Interviewer: The target is a PCP reductase family protein from an Omnitrophica bacterium.

Target sequence: MTDSPKVNADFPWDSDAAAKFQEMLRRMPVFARPMAERPVARKAEQLAVAGGQSAVSVRYLIDAFFEVTPFGFHGPMMTDMEAVGLDYRSFGHPRDYTRG

Starting antibody Fv, numbered sequentially along each chain: VH: QVQLVQSGAEVKKPGSSVKVSCKASGGTFSLLIFSWVRQAPGQGLEWMGGIIVILDITNYAQKFQGRVTITADESTSTAYMELSSLRSEDTAVYYCARNRFDKGFTLYFDVWGQGTMVTVSS VL: QSVLTQPPSVSGAPGQRVTISCTGGNSNTGGDPRIHWYQQLPGAAPKLLIYGNNNRPSGVPDRFSGSQSGTSASLAITGLQADDEADYYCQSNPTSPDSDFFGGGTQLTVL

The predicted pose of the binder on its target:
């Protein structure tokens, strides 16, 4: 039996959010998955609860990724989000912080 | 440019441990991702494990789980790999390598240390 | 055992073209497997040769090229030179914890 992190069974997730989270994890190399699997899931649930929500939506999954992921890794994170259809820009996370 | 310099060759007895160092220069050490890869004589490359320094997150190949420990010391810009309960089949060249992201979180092995020969014999 | 399969050896004469195949392995990028290639000269550490299927890092001659189709990838070496004699490894990003990153390696002999 392993101590692999998983989504909290007591707090529900929207099916779209759960599916996109699993696809994000699948795209990560196996050795790097622990940086997201438990930390992002727990943060997303915390943010949803704090926001008065009964389930984790895509918004809270995205916000959790940005909060947990070190800033230097945001580029690779955003690339994978785009590939799985997590529309982080619509939730206030610009990719280019410099003025064009 | 990141450069990796490893500690010197080691001769060890079965049942002992070895700790190989990998000193990095260039780049921001906390943002580096390191892997350890070994190569037995006449054999191919074998990934042992890696570390994401800024998060202090390690992961090990299933084959080495329980025998390998990978660490990093930010004050000396040095990554370490320790392999315990050595056997003759652990005789190999041990490489450290810096991983980089290719597309999204997929990784490749960008820069390699020169290798450290570890010989396990009685 | 590796999930990536390479021929154990290939050979060619100076000036010729050789290819080294890399087949199998899981894709974690939906049909874009991101295969990387390494050259290991005799007695030396591996060196990155090709990343992301077909990108050459600075300092790698354009006679080295990579390609990918389906679950198969290839390294091509044109204008073969004596100092291309080396072992070549392909690498993927495994989706299973019991899979290795590396193929078994291909020994290139220049005759």
């Amino acid at each position: 039996m392993t101590d692999s992190p998983k989504v909290n069974a007591d707090f529900p997730w929207d099916s779209d959010a759960a599916a996109k989270f699993q696809e994000m994890l699948r795209r990560m190399p196996v050795f790097a998955r622990p940086m997201a699997e438990r930390p992002v899931a727990r943060k997303a649930e915390q943010l949803a609860v704090a926001g008065g929500q009964s389930a984790v939506s895509v918004r809270y999954l995205i916000d959790a990724f940005f909060e947990v992921t070190p800033f230097g890794f945001h580029g690779p994170m955003m690339t994978d989000m785009e590939a799985v259809g997590l529309d982080y820009r619509s939730f206030g996370h610009p990719r280019d912080y410099t003025r064009g | 440019q990141v450069q990796l310099v490893q500690s010197g060759a080691e001769v060890k007895k079965p049942g002992s441990s070895v700790k190989v160092s990998c000193k990095a220069s260039g780049g921001t050490f906390s943002l580096l991702i390191f892997s350890w890869v070994r190569q037995a004589p006449g054999q191919g490359l074998e990934w042992m494990g890696g570390i994401i320094v800024i998060l202090d997150i390690t992961n090990y190949a299933q084959k080495f789980q329980g025998r390998v420990t990978i660490t990093a010391d930010e004050s000396t810009s040095t990554a370490y790999m320790e392999l315990s309960s050595l056997r003759s089949e652990d005789t190999a060249v041990y490489y450290c390598a810096r991983n980089r992201f290719d597309k999204g979180f997929t990784l490749y092995f960008d820069v390699w240390g020169q290798g450290t020969m570890v010989t396990v014999s009685s | 055992q590796s999930v990536l399969t390479q021929p154990p050896s290939v050979s060619g004469a100076p000036g010729q073209r050789v290819t080294i195949s890399c087949t199998g392995g899981n894709s974690n990028t939906g049909g874009d497997p991101r295969i990387h290639w390494y050259q290991q000269l005799p007695g030396a550490a591996p060196k990155l040769l090709i990343y992301g299927n077909n990108n050459r890092p600075s300092g790698v001659p354009d006679r080295f090229s990579g390609s990918q189709s389906g679950t198969s990838a290839s390294l091509a070496i044109t204008g073969l030179q004596a100092d291309d004699e080396a072992d070549y490894y392909c690498q993927s990003n495994p989706t299973s914890p019991d899979s290795d990153f590396f193929g078994g390696g291909t020994q290139l002999t220049v005759l």

Designer: All structures and outcomes here come from computational prediction, not measurement.

Interviewer: The first step changes VH Ile33 to Val, Gly50 to Pro and Phe105 to Trp. Ile33 touches target Phe31 and Phe73, and Gly50 grazes Phe31. Phe105 lies against target Met28, Met35, Pro76 and Met77, and its backbone hydrogen-bonds to Asp80. Is the complex strengthened or weakened?

Designer: Greatly weakened, by prediction. No reliable pose emerges, so no single edit can be blamed.

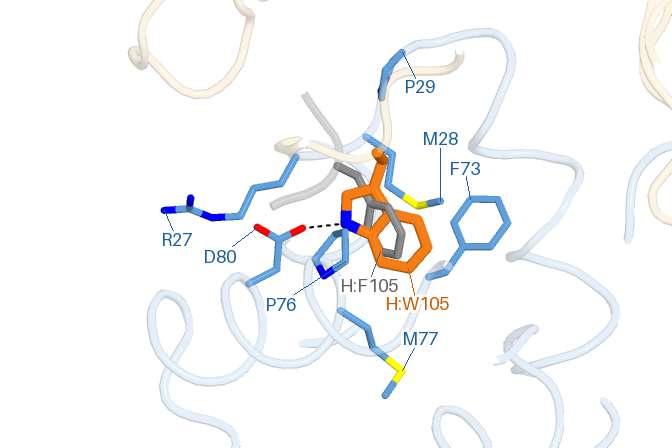
VH Phe105 to Trp near target Met28, Pro76, Met77 and Asp80, with the old side chain gray, the new one orange and target residues blue. Throughout, dashed lines are the polar contacts of just the one model drawn; the text follows the consensus of the predictions, so the two can differ.

Interviewer: Next come VH Leu107 to Tyr, VL Thr29 to Glu and VL Gly30 to Met. Leu107 rests on target Phe31, while the VL pair skims target Arg26 and Arg27. Would this variant outcompete the starting design?

Designer: It would be expected to lose badly. The binding pose is too uncertain for contacts to explain why.

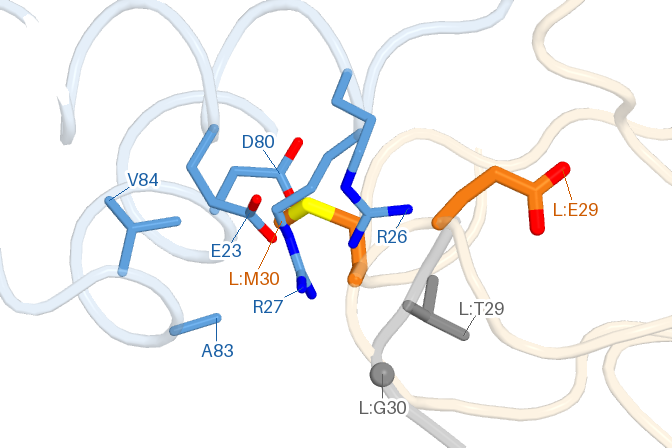
VL Thr29 to Glu and Gly30 to Met, laid onto the earlier pose near target Arg26 and Arg27.

Interviewer: VL Thr95, in CDR-L3, only brushes target Arg26, Val30 and Arg33. How would you classify Thr95 to Tyr: stronger binder, weaker binder or no change?

Designer: A stronger binder in the prediction, so it carries forward. Tyr95 hydrogen-bonds to the backbone of target Arg27 and lies along Arg27, Met28 and Pro29. Its long ring and hydroxyl probably reach what threonine cannot, outweighing the hydrogen bonds lost from VH Asn59 to target Val30 and from VH Phe105 to target Asp80.

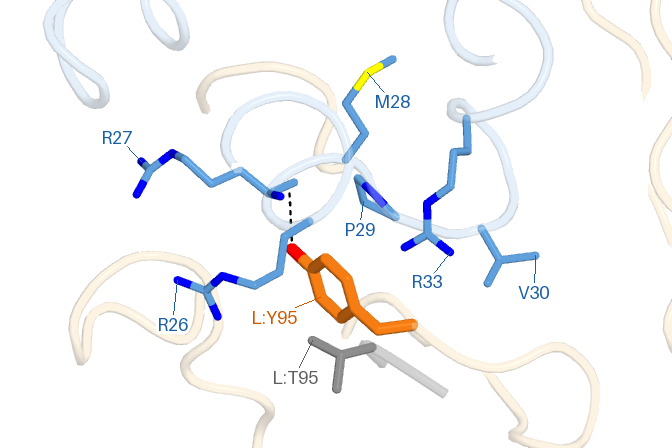
VL Thr95 to Tyr beside target Arg27, Met28 and Pro29.

Interviewer: Now VL Thr29 to Ile, Pro33 to Asn and Tyr95 to Thr. Thr29 touches target Arg27, Pro33 has no stable contact, and Tyr95 holds target Arg27 through Pro29. Is this a better binder than the best design so far?

Designer: No, it is predicted to be much poorer. Ile29 and Asn33 make no lasting contact, and Thr95 offers just a backbone hydrogen bond to target Arg33. VL Asp32 gains a salt bridge to target Arg27, but losing the tyrosine's packing may cost more.

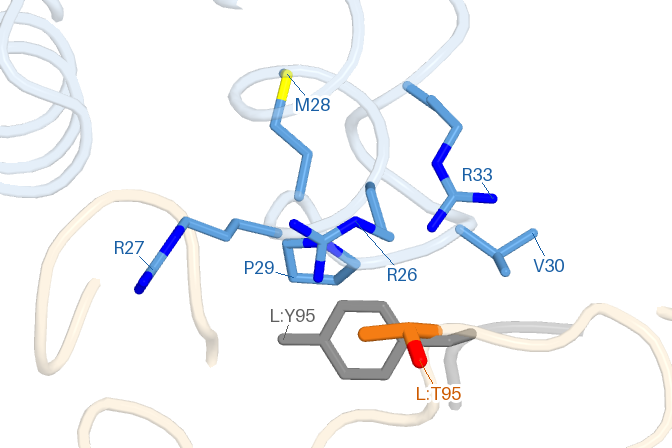
VL Tyr95 to Thr alongside target Arg27, Pro29 and Arg33.

Interviewer: Take VH Ile33 to Arg, Gly50 to Leu and Gly104 to Asp. Ile33 meets target Phe31 and Phe73, Gly50 grazes Phe31, and Gly104 skims target Pro76, Thr79 and Asp80. What happens to recognition?

Designer: Predicted recognition suffers severely, with no dependable pose. Putting charge against aromatic rings, adding bulk in a tight space and placing an acid near target Asp80 are all possible causes.

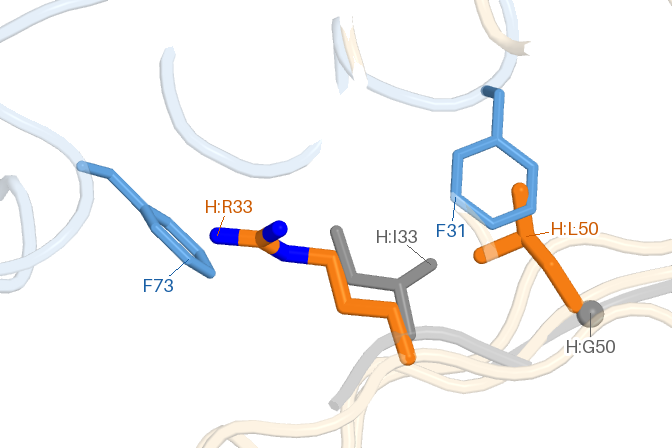
VH Ile33 to Arg and Gly50 to Leu, laid onto the earlier pose beside target Phe31 and Phe73.

Interviewer: VH Thr106, in CDR-H3, makes only glancing contact with target Pro29. Is Thr106 to Arg neutral for binding?

Designer: No, it is computed to be beneficial, and it is kept. Arg106 forms a salt bridge with target Asp80, hydrogen-bonds to the Arg27 backbone and rests on Pro29. VH Phe105 also regains its backbone bond to target Asp80. These gains apparently outweigh having a positive charge near target Arg27.

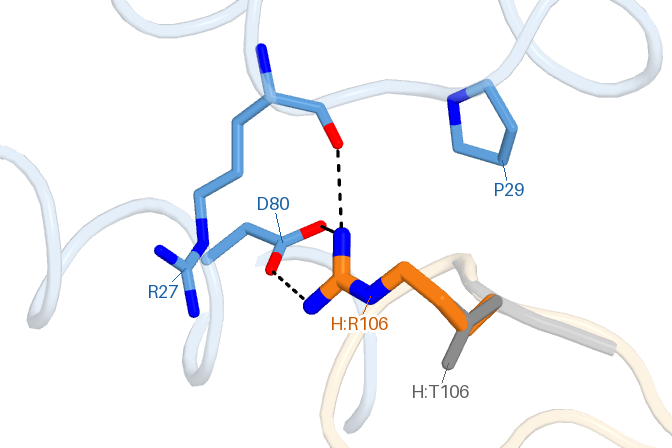
VH Thr106 to Arg among target Arg27, Pro29 and Asp80.

Interviewer: Then VH Leu31 to Glu, VL Pro33 to Asn and VL Ser96 to Asp. Leu31 brushes target Phe73, Pro33 has no stable contact, and Ser96 brushes target Val30. Does the complex get stronger or weaker?

Designer: Stronger, as modelled, and all three edits stay. Glu31 and Asn33 make no lasting contact, and Asp96 still only brushes Val30. The benefit may come through neighbours: VL Asp32 forms a salt bridge with target Arg27, though near Asp80's like charge, and VL Pro97 settles on target Val30. No edit can take the credit alone.

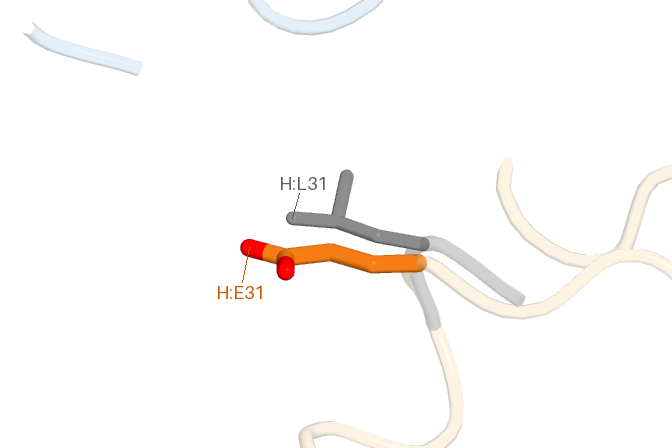
VH Leu31 to Glu, with no target residue close enough to be drawn.

Interviewer: What about VL Tyr95 to Thr by itself, replacing the ring that lies along target Arg27, Met28 and Pro29? Would that outcompete the best design so far?

Designer: No, it is predicted to lose. Thr95 bonds through its backbone to target Arg33 but gives up the tyrosine's contacts, and VH Asn59 loses a hydrogen bond to the target Phe31 backbone. Threonine seems too short to cover this stretch.

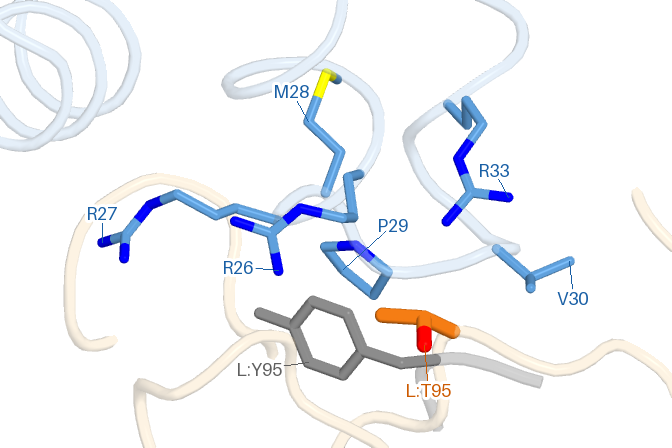
VL Tyr95 to Thr beside target Arg27, Met28, Pro29 and Arg33.

Interviewer: VL Asp32, in CDR-L1, leans on target Arg27 and forms a salt bridge with it. Where does Asp32 to Glu belong: stronger, weaker or unchanged?

Designer: Among the weaker binders, by prediction. Glu32 keeps the charge but holds no lasting contact. Its extra methylene probably puts the carboxylate out of position.

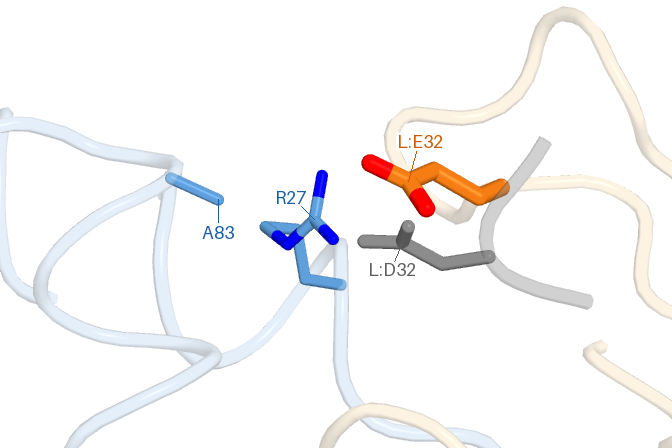
VL Asp32 to Glu near target Arg27 and Ala83.

Interviewer: VH Leu55, in CDR-H2, sits against target Met35 and Pro70. Does Leu55 to Phe make a better binder?

Designer: No, a far poorer one is predicted. Phe55 keeps both contacts and adds target Phe73. However, VH Ile33 and Ile54 both lose Phe73, and Ile54 also loses target Pro70. The larger ring appears to displace its neighbours from the hydrophobic patch they share.

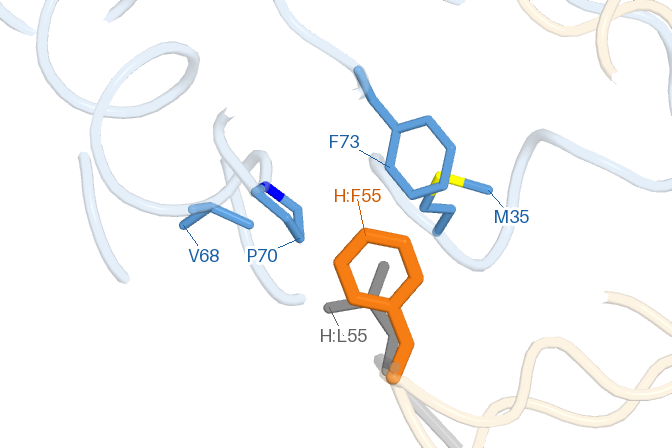
VH Leu55 to Phe among target Met35, Pro70 and Phe73.

Interviewer: VH Leu107, in CDR-H3, rests on target Phe31. How does Leu107 to Met affect recognition?

Designer: It suffers sharply in the model. Met107 hardly reaches Phe31, and farther away VH Ile33 loses target Phe73 and VH Ile54 loses target Pro70. Leucine's branched shape may seat the ring in a way flexible methionine cannot.

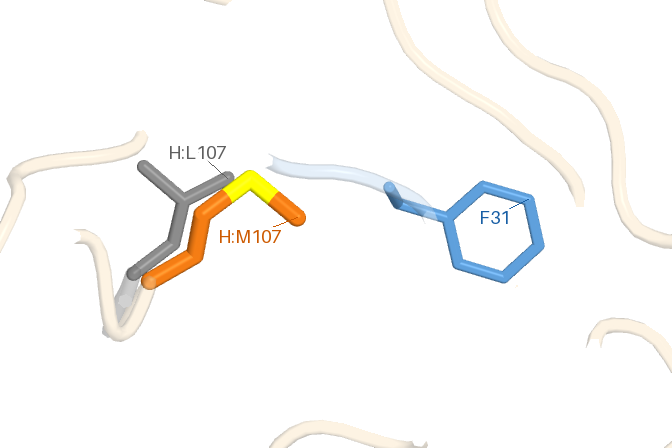
VH Leu107 to Met beside target Phe31, with the old binder laid onto the new pose.

Interviewer: Consider VL Tyr95 to Leu, at the position that covers target Arg27 through Pro29. Is that neutral?

Designer: No, it is predicted to be detrimental. Like threonine, Leu95 makes just a backbone bond to target Arg33. The backbone bond between VL Pro94 and target Val30 also goes. Hydrophobicity alone seems no substitute for tyrosine's ring and hydroxyl.

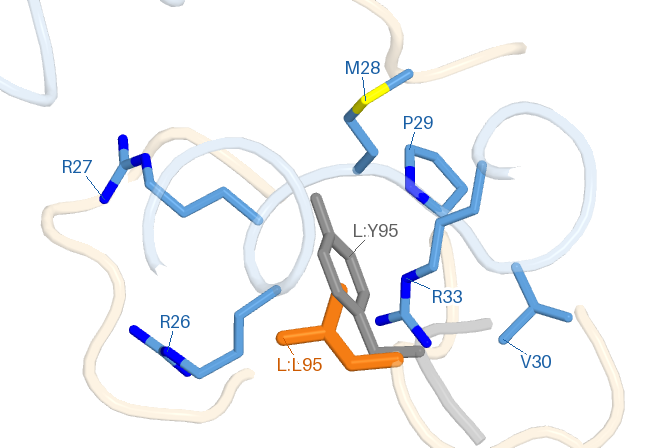
VL Tyr95 to Leu near target Arg27, Pro29, Val30 and Arg33.

Interviewer: Now VH Leu55 to Ile, VH Arg106 to Asn and VL Tyr95 to Trp. Leu55 touches target Met35 and Pro70, Arg106 bridges target Arg27 and Asp80, and Tyr95 covers target Arg27 through Pro29. Do these strengthen or weaken the complex?

Designer: They are computed to weaken it greatly. Ile55 loses Pro70, and Asn106 makes no stable contact. Trp95 lies on target Arg26, Arg27 and Met28 but lacks the hydrogen bond to Arg27. Any of these losses could contribute.

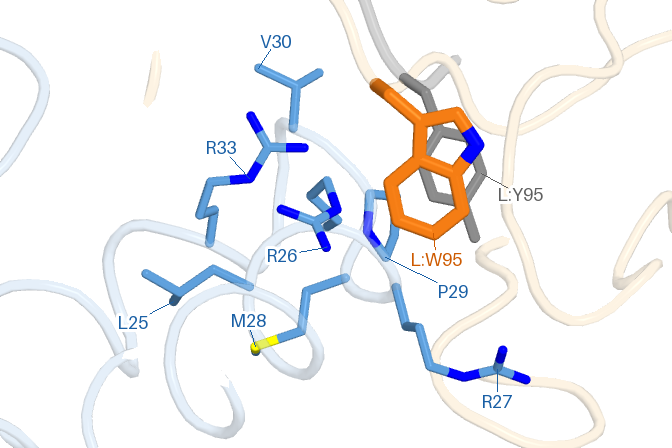
VL Tyr95 to Trp beside target Arg26, Arg27 and Met28.

Interviewer: Next are VH Ser30 to Arg, VH Arg106 to Thr and VL Tyr95 to Thr. Ser30 has no stable contact, Arg106 pairs with target Asp80, and both Arg106 and Tyr95 bond to the target Arg27 backbone. Would this outcompete the best design so far?

Designer: It would be expected to lose heavily. Arg30 finds no partner, Thr106 only grazes target Pro29, and Thr95 bonds to target Arg33 instead. Removing both hydrogen bonds to Arg27 along with the Asp80 salt bridge is the likely cost.

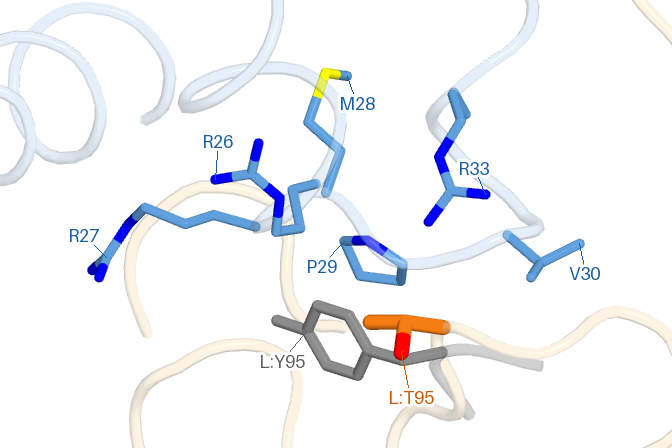
VL Tyr95 to Thr near target Arg27, Met28, Pro29 and Arg33.

Interviewer: Take VH Phe105 to Ile, VL Asn93 to Tyr and VL Tyr95 to Met. Phe105 sits among target Met28, Ala32, Met35, Pro76 and Met77, while Asn93 and Tyr95 both touch target Pro29. Stronger, weaker or no change?

Designer: A much weaker binder, by prediction, with no trustworthy pose. Two well-packed rings disappear together, which may explain it, but the effects cannot be separated.

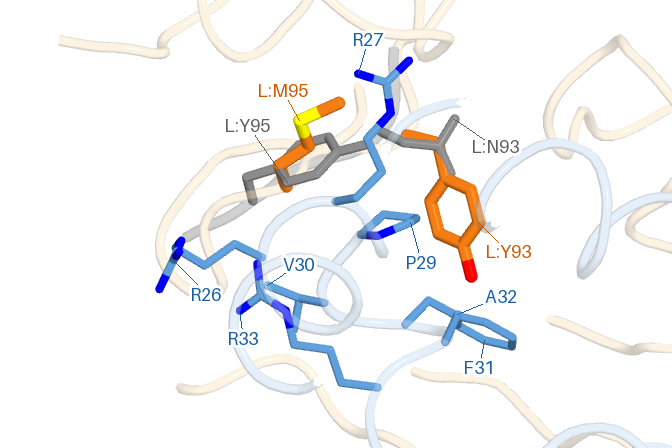
VL Tyr95 to Met and Asn93 to Tyr, laid onto the earlier pose near target Arg27, Pro29 and Val30.

Interviewer: Then VH Ser30 to Arg, VL Pro57 to Ala and VL Tyr95 to Thr. Of these, only Tyr95 holds the target steadily, at Arg27 through Pro29. Is this version a better binder?

Designer: No, it is modelled as poorer. Arg30 and Ala57 make no lasting contact, and Thr95 again bonds to target Arg33. The result resembles Tyr95 to Thr alone. It is milder than when VH Arg106 is also replaced, which supports that arginine's value.

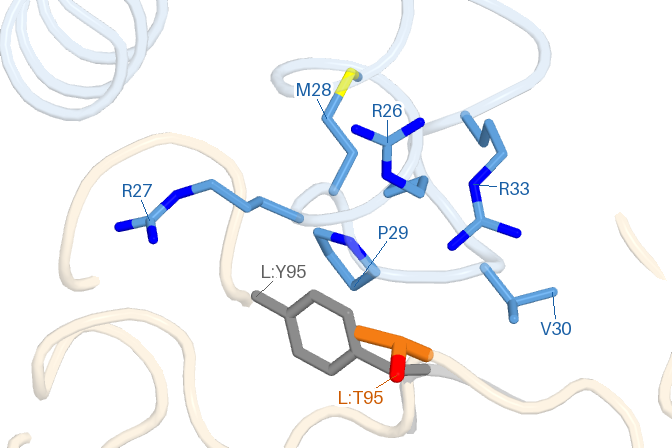
VL Tyr95 to Thr shown with target Arg27, Pro29 and Arg33.

Interviewer: VH Phe105, in CDR-H3, nestles among target Met28, Ala32, Met35, Pro76 and Met77. What does Phe105 to Met alone do to recognition?

Designer: Predicted recognition suffers greatly. Met105 keeps Met35, Pro76, Met77 and the backbone bond to target Asp80, but loses Met28 and Ala32. The pocket seems to need phenylalanine's particular shape to fill it from side to side.

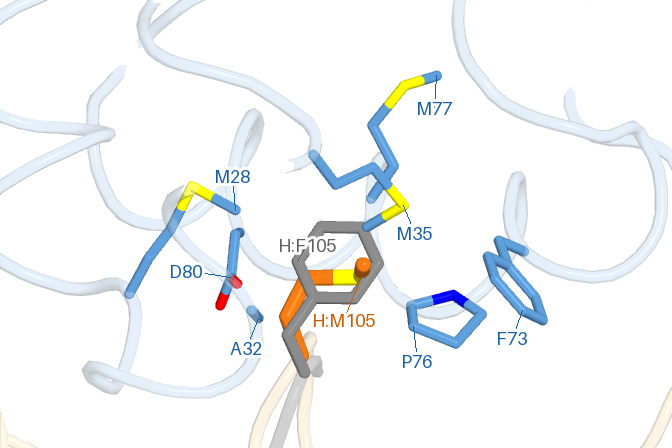
VH Phe105 to Met among target Met28, Ala32, Met35, Pro76 and Met77.

Interviewer: And VL Tyr95 to Arg, where the tyrosine bonds to the target Arg27 backbone and lies along Met28 and Pro29? Is it neutral?

Designer: No, it is predicted to be strongly detrimental. Arg95 bonds through its backbone to target Arg33 and lies against target Arg26, bringing like charges together. VH Phe105 loses target Ala32, and VH Arg106 loses target Pro29. Repulsion probably compounds the loss of the ring.

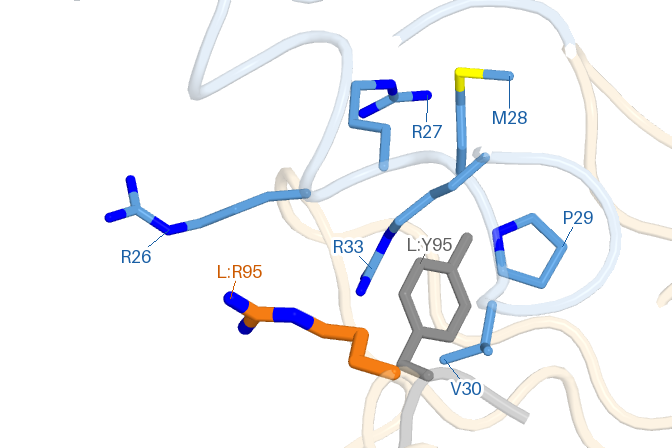
VL Tyr95 to Arg near target Arg26, Arg27 and Arg33.

Interviewer: Which design comes out best overall?

Designer: The one combining VH Leu31 to Glu and Thr106 to Arg with VL Pro33 to Asn, Thr95 to Tyr and Ser96 to Asp. It is predicted to bind far better than the start, with a confidently modelled interface.

Final sequences: VH: QVQLVQSGAEVKKPGSSVKVSCKASGGTFSELIFSWVRQAPGQGLEWMGGIIVILDITNYAQKFQGRVTITADESTSTAYMELSSLRSEDTAVYYCARNRFDKGFRLYFDVWGQGTMVTVSS VL: QSVLTQPPSVSGAPGQRVTISCTGGNSNTGGDNRIHWYQQLPGAAPKLLIYGNNNRPSGVPDRFSGSQSGTSASLAITGLQADDEADYYCQSNPYDPDSDFFGGGTQLTVL

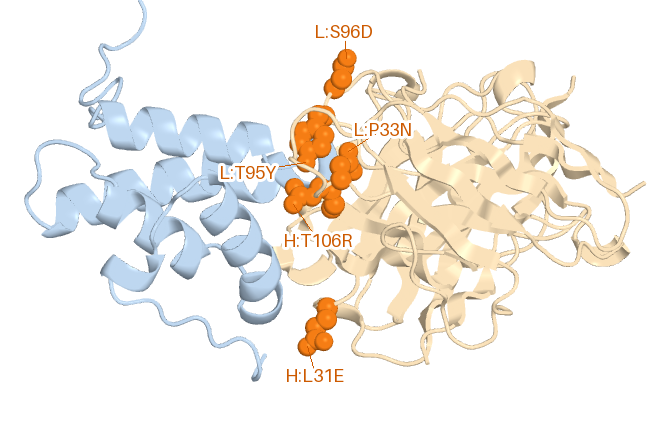
The whole final complex, with the target pale blue, the binder pale orange and side chains that differ from the start as orange spheres.

Interviewer: So what does this target want from a binder?

Designer: The predictions favor a closely fitted hydrophobic core. VH Phe105 fills the pocket lined by target Met28, Ala32, Met35, Pro76 and Met77. VH Leu107, Ile33 and Trp47, with VL Phe101, surround target Phe31. VH Ile52, Ile54, Leu55 and Ile57 cover the patch formed by target Pro34, Met35, Pro70 and Phe73.

At the edge, they favor polar side chains of the right reach: tyrosine at VL 95 for target Arg27 through Pro29, arginine at VH 106 for target Asp80 and the Arg27 backbone, and a short acid at VL 32 for the Arg27 side chain.

They disfavor extra bulk at VH 55, flexible methionine at VH 105 or 107, a longer acid at VL 32, and smaller or positively charged residues at VL 95. The clearest predicted gains come from extending residues that only brush the target while leaving the core intact.